The starting design is a 93-residue minibinder against a CoA-binding domain-containing protein from Gammaproteobacteria. All structures and outcomes here are computed predictions, untested by experiment.

Target: MQRVLIIGASPKPDRYAYKALKMLQEYGHEVSLLAPNWETINGLPVYRNIADVPEPIDTVTLYVNPSRLGAYIDDLLSLKPRRVIFNPGTESDEAATQLVSQDIEALEACTLVLLRTEQFD

Starting design: MRERILRKIDEVRELIEADPNGDIDERMFDLFSIAFSIKEISPDISRKAQRLVFKVMAPIALRGDDDDETMAEVKARFRKDALEALAEMKRLL

Co-folded model of the target and the binder:
């Protein structure tokens, strides 16, 4: 079991962030949600700021446009997760370099694929 | 091993061609599975194949509320891009 933060959470079933929430829970992981909208998703609180997210976080999985990632990077570095997963379309070489410089793993992968192939842990 | 991977590429290509409204998620899993299996031949080619799949999935994974694409348009783009990715994987092998 890992403690996972989804940045870019969505309640919409056709979004991969929502599919990731469902699959992470199905695989027995504890999930925290961050997004600019919604009060709850699937009964879980949605946080606006990383500072409000219950720590520790083992894995952060990103579902936000890289243009928005700059707003999170300092807080992400302070959170000190073991790993940050860049899902398709979220890649940022600059952010990945900053993460690695702080000994945080930066992984370009699809979270759903890692889960389904038992490579998430 | 090369022959087995090439057969899988052809199999997934046929699935996509036969079902233009098919499940994107299942085809995504197929594409990544092929790309990973190429590691048995060449880690460098596998990495390139994985990047091809990332490019196919990028516009789908971050689709937002303000996106003016319908699901039918999303599936059409996926189909086109997935077929191109499979062809390129085959060329690399």
């Amino acid at each position: 079991m890992q403690r996972v933060l989804i940045i870019g959470a969505s309640p919409k079933p056709d979004r991969y962030a929502y599919k990731a929430l469902k699959m992470l829970q199905e695989y027995g992981h504890e999930v925290s949600l961050l997004a600019p909208n919604w009060e709850t998703i699937n009964g879980l609180p949605v946080y606006r700021n990383i500072a409000d997210v219950p720590e520790p976080i083992d894995t952060v999985t990103l579902y936000v446009n890289p243009s928005r990632l700059g707003a999170y990077i300092d807080d992400l570095l302070s959170l000190k997760p073991r790993r940050v997963i860049f899902n398709p379309g979220t890649e940022s070489d600059e952010a990945a370099t900053q993460l690695v410089s702080q000994d945080i793993e930066a992984l370009e992968a699809c979270t759903l694929v890692l889960l389904r192939t038992e490579q998430f842990d | 091993m090369r022959e087995r991977i090439l057969r899988k590429i052809d199999e997934v290509r046929e699935l996509i061609e036969a079902d233009p409204n098919g499940d994107i998620d299942e085809r995504m899993f197929d594409l990544f599975s092929i790309a990973f299996s190429i590691k048995e031949i060449s880690p460098d080619i596998s990495r390139k194949a994985q990047r091809l799949v990332f490019k196919v999935m990028a516009p789908i994974a971050l689709r937002g509320d303000d996106d003016d694409e319908t699901m039918a348009e999303v599936k059409a783009r996926f189909r086109k891009d997935a077929l191109e990715a499979l062809a390129e994987m085959k060329r690399l092998l």

Binder helix 2 lays M28, F29, F32 and F36 across the target's C110, L112 and V113, while binder D25 and E26 form salt bridges with target K19 and R116. Helix 3, from F54 to L62, covers target Y16 and the loops around Y63 and P88. The binder loop that follows meets target K12, D14 and R15.

## Mutant 1: I41V

Would you expect I41V to destabilise the complex?

Result: No, predicted stability stays about the same. Neither side chain at this helix 2 position makes steady contact with the target, so the lost methyl group probably matters little. I41 stays.

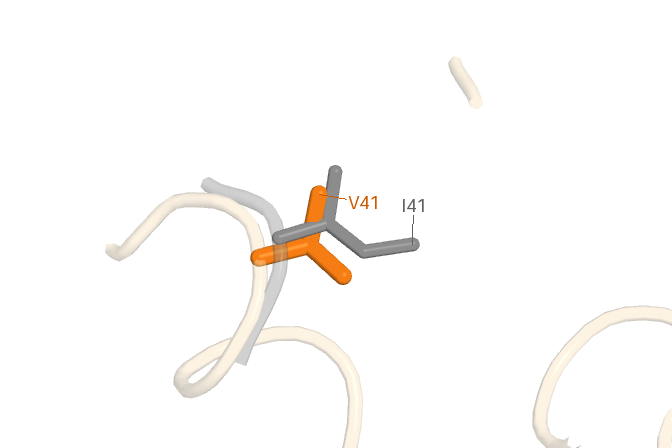
I41V, with no target residue near enough to draw; close-ups show old side chains in gray, new ones in orange and target residues in blue. Dashes in these pictures mark polar contacts in a single prediction; some don't hold up in repeat predictions, and the text doesn't count them.

## Mutant 2: A58G+L62M

What is the expected affinity change for A58G+L62M?

Result: A predicted increase, making this the best design so far. In helix 3, M62 lies against target Y63, V64, N65, G89 and T90, as leucine did, and position 58 still only grazes target P88 and G89. Flexible methionine may fit better, or glycine may leave more room, but the contacts do not settle it. Both changes carry forward.

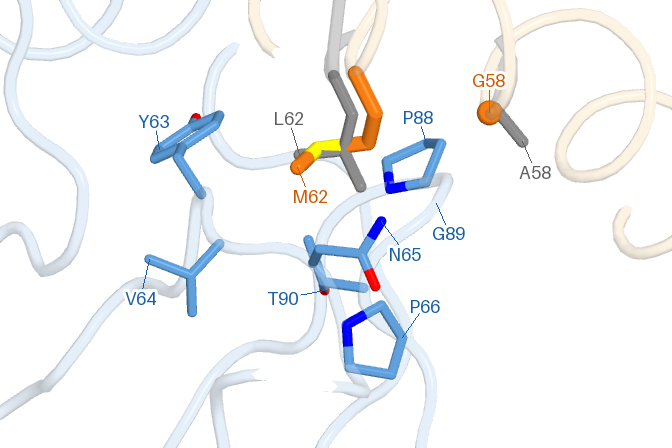
A58G+L62M with target Y63, V64, N65, P66, P88, G89 and T90.

## Mutant 3: F29W+G58S

Is F29W+G58S predicted to bind more strongly than the best design so far?

Result: No, predicted binding weakens. W29 keeps phenylalanine's partners, target L112, V113 and R116, and S58 adds a hydrogen bond to target E91. However, binder D25, E26 and M28 each lose a contact. Either larger side chain could be shifting the binder, and neither is kept.

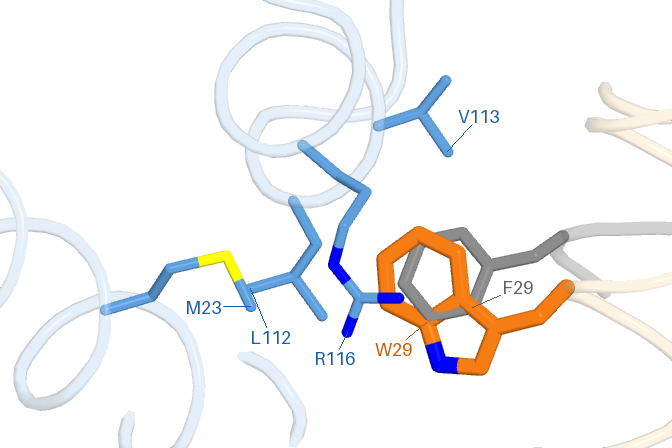
F29W with target M23, L112, V113 and R116.

## Mutant 4: E26T

Does E26T retain, exceed or fall short of the predicted binding of the best design so far?

Result: It roughly retains it. Threonine gives up the salt bridge to target R116 and makes no steady contact in its place, suggesting that this pairing contributes little. E26 stays.

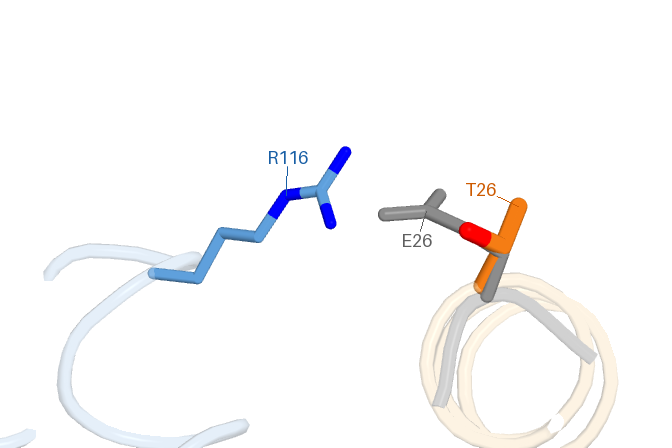
E26T with target R116.

## Mutant 5: F54S

Should F54S be avoided?

Result: Yes, predicted binding drops. The phenylalanine ring on helix 3 rests against target P88, E91, E108 and A109, whereas serine only brushes the first two. New contacts elsewhere, including a salt bridge from binder R51 to target E108, apparently cannot replace that buried surface. F54 stays.

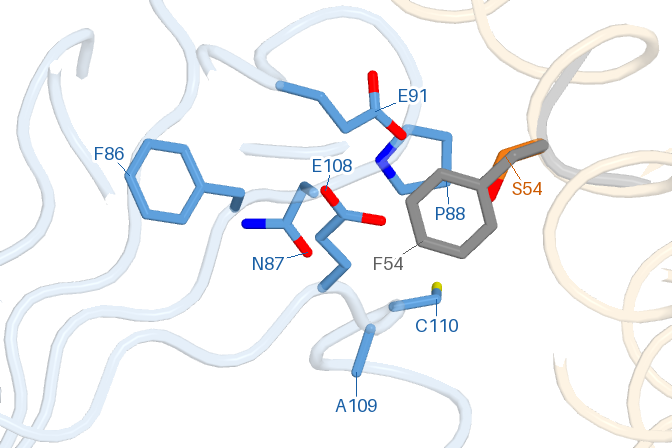
F54S with target F86, N87, P88, E91, E108, A109 and C110.

## Mutant 6: R47K

Would you expect R47K to destabilise the complex?

Result: No, stability is likely about the same. The change preserves a positive charge on helix 3, and neither residue steadily touches the target. R47 stays.

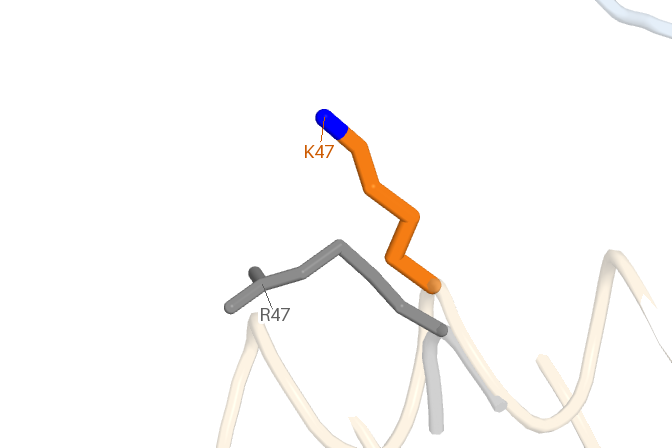
R47K, with no target residue near enough to draw.

## Mutant 7: D25N+G58A

How is affinity expected to change with D25N+G58A?

Result: A large decrease is predicted. Uncharged N25 keeps the hydrogen bond to target Y16 but loses the salt bridge to target K19. A58 skims target P88 and G89 as glycine did, while binder M62 loses touch with target Y63. This mutant alone cannot divide the cost between the changes, and both are dropped.

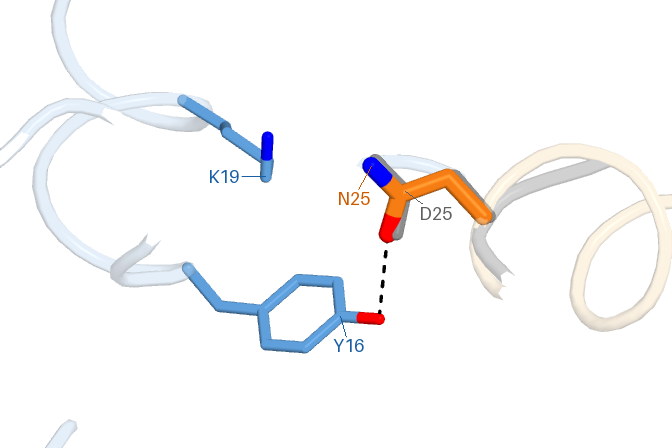
D25N with target Y16 and K19.

## Mutant 8: G58D

Does G58D bring stronger predicted binding than the best design so far?

Result: No, modelled binding weakens. Aspartate hydrogen-bonds to the backbone of target G89, but brings a negative charge close to target E91. Binder M57 also loses target Y16, and binder R63 its salt bridge to target D14. Repulsion and crowding plausibly outweigh the new bond. G58 stays.

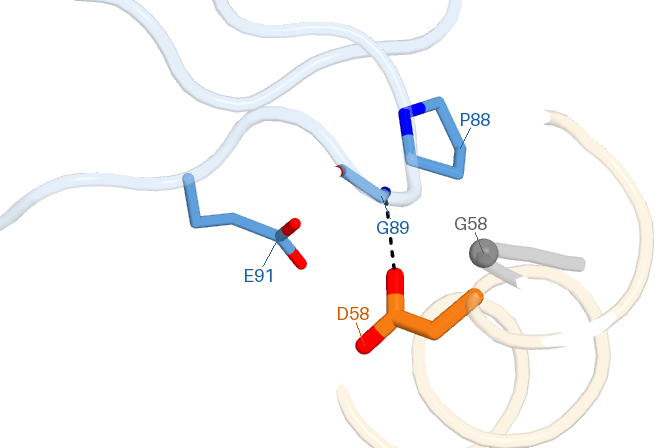
G58D with target P88, G89 and E91.

## Mutant 9: K39E

Does K39E match, exceed or fall short of the best design so far in predicted binding?

Result: It about matches it. This helix 2 position has no steady target partner before or after, which probably explains why reversing its charge is tolerated. K39 stays.

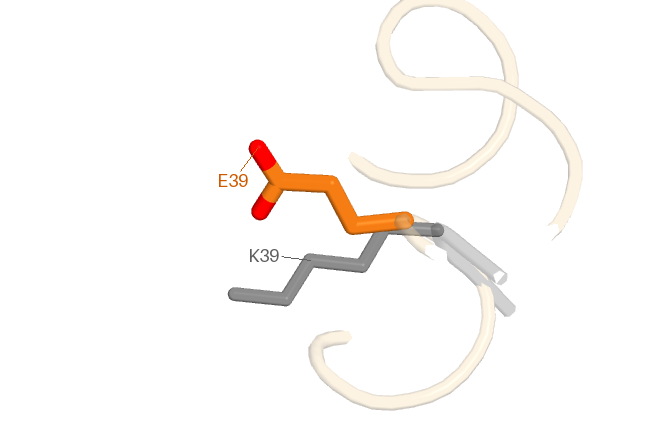
K39E, with no target residue near enough to draw.

## Mutant 10: M28V+F54Y

Should M28V+F54Y be avoided?

Result: Yes, predicted binding drops sharply. The shorter V28 loses methionine's contacts with target Y16 and C110. Y54 keeps the ring's contacts and adds hydrogen bonds to the backbone of target F86 and N87. Lost packing at 28 is a plausible cause, but the new hydroxyl could also be costly to bury. Neither change is kept.

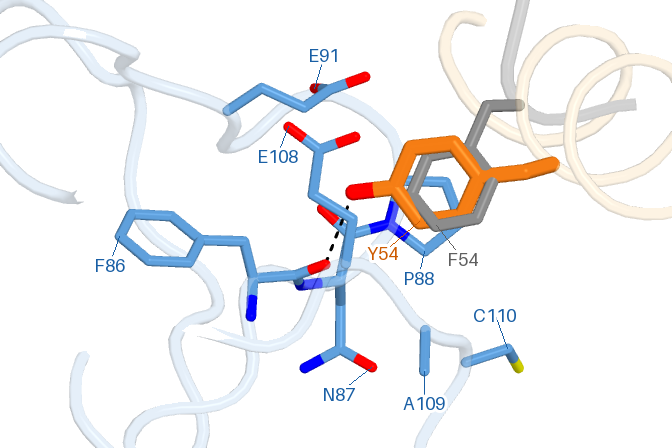
F54Y with target F86, N87, P88, E91, E108, A109 and C110.

## Mutant 11: D25N

Would you expect D25N by itself to destabilise the complex?

Result: Yes, the complex is likely destabilised. Asparagine still hydrogen-bonds to target Y16 but lets go of target K19, pointing to a role for the negative charge. The predicted loss is smaller than with D25N+G58A, suggesting that alanine at 58 added to it there. D25 stays.

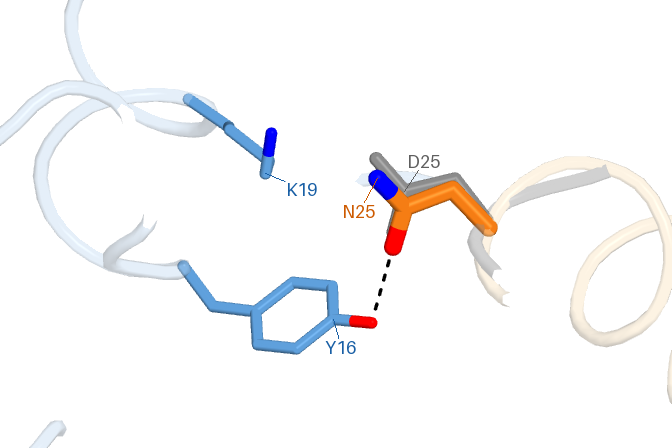
D25N with target Y16 and K19.

## Mutant 12: D25E+G64N

What is the expected affinity change for D25E+G64N?

Result: A predicted decrease. The longer E25 keeps the salt bridge to target K19 but loses both the hydrogen bond and the packing with target Y16. Loop position 64 only grazes target R15 either way. Charge alone may not suffice at 25, though replacing a flexible glycine could also strain the loop. Both changes are dropped.

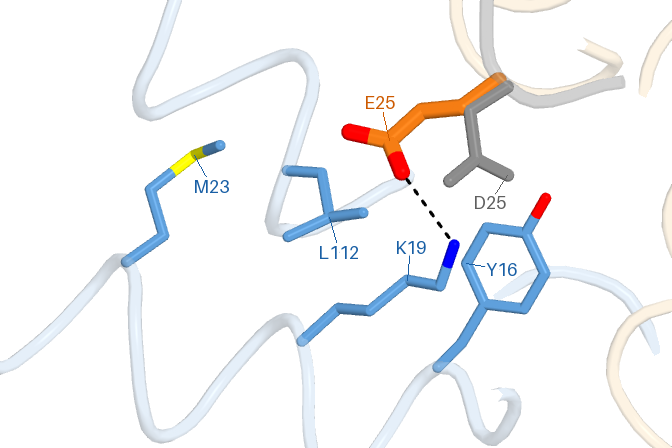
D25E with target Y16, K19, M23 and L112.

## Mutant 13: A61I

Is A61I predicted to bind more strongly than the best design so far?

Result: Yes, stronger binding is predicted. Alanine on helix 3 touches only target Y16, while isoleucine also reaches target Y63 and P88, probably filling a hydrophobic space among their rings. Target Y16 loses binder M57 but gains binder I60. With A61I added, this becomes the best design so far.

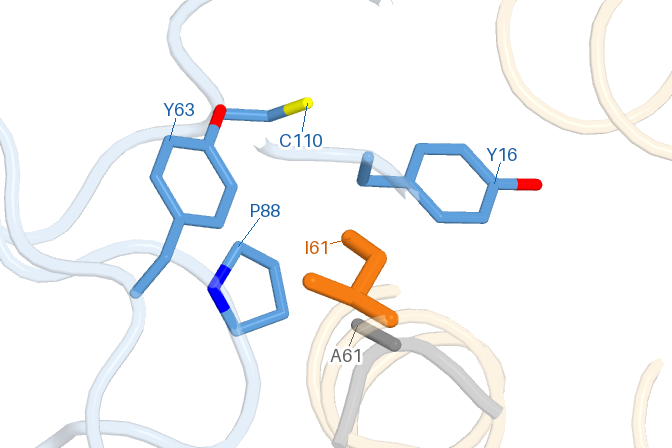
A61I with target Y16, Y63, P88 and C110.

## Mutant 14: M57E

Does M57E retain, exceed or fall short of the predicted binding of the best design so far?

Result: It falls far short. Glutamate still lies against target P88, but puts a charge on a nonpolar surface where shedding water is probably costly. Across on helix 2, binder M28 and F29 both lose target L112, and M28 also loses target C110. M57 stays.

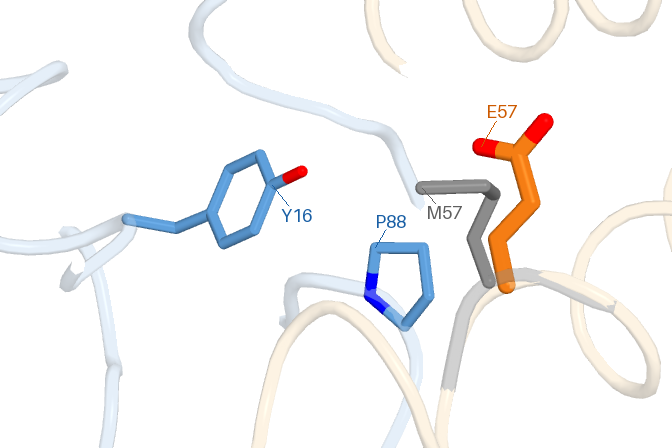
M57E with target Y16 and P88.

## Mutant 15: D65N

Should D65N be avoided?

Result: Not necessarily; it is predicted to be about neutral. Asparagine gives up the loop's salt bridges to target K12 and R15 and has no steady partner. Those pairings may be too exposed to water to add much. D65 stays.

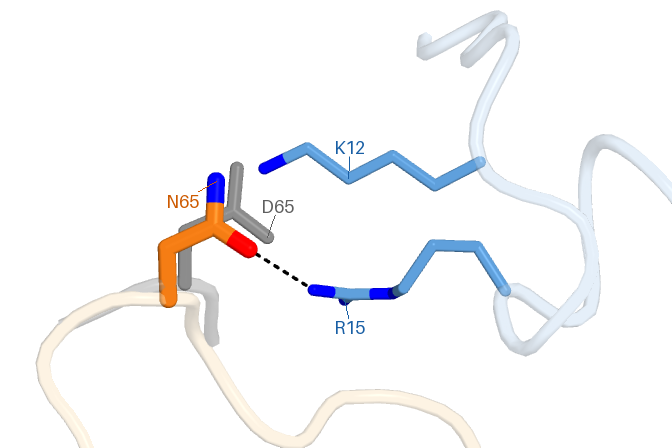
D65N with target K12 and R15.

## Mutant 16: E26D

Would you expect E26D to destabilise the complex?

Result: No, stability likely stays about the same. The shorter aspartate keeps the charge but no longer reaches target R116. As with threonine, the salt bridge appears dispensable. E26 stays.

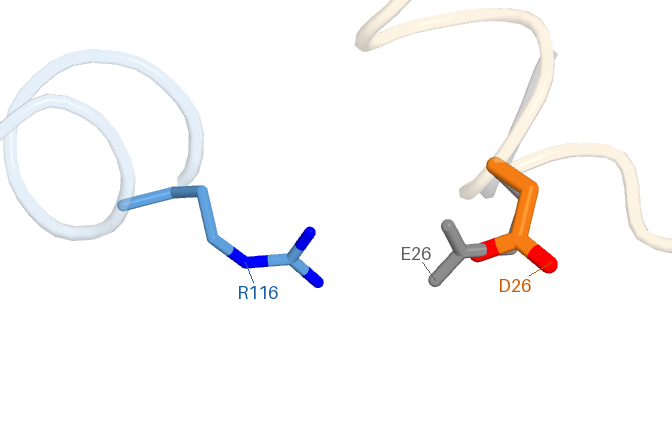
E26D with target R116.

## The final design

The best design overall is mutant 13, carrying A58G+A61I+L62M. It is predicted to bind far better than the start, and its interface is modelled with confidence.

Final design: MRERILRKIDEVRELIEADPNGDIDERMFDLFSIAFSIKEISPDISRKAQRLVFKVMGPIIMRGDDDDETMAEVKARFRKDALEALAEMKRLL

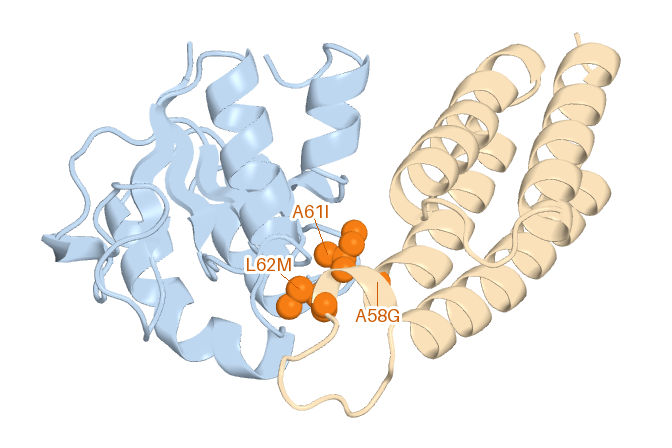
The final complex, with the target in pale blue, the binder in pale orange and side chains that differ from the start as orange spheres.

## What this target wants

The predictions favor a largely hydrophobic binder face. On helix 3, that means an aromatic ring at 54, nonpolar methionine at 57, and isoleucine at 61 among target Y16, Y63 and P88. Glycine at 58 and methionine at 62 are favored as a pair. On helix 2, M28, F29, F32 and F36 cover target C110, L112 and V113, though none was tested alone.

Among charged residues, the predictions favor aspartate at binder 25, where it engages both target Y16 and K19. The salt bridges from binder 26 and 65 each appear optional, and the changes tried at 39, 41 and 47 make little difference.

They disfavor shrinking 54 to serine, removing the charge at 25, and placing an acid at 57 or 58. Every mutant that enlarged G58 fared worse, although only aspartate was tried alone. Added hydrogen bonds never sufficed here, while the one isolated gain came from more nonpolar packing.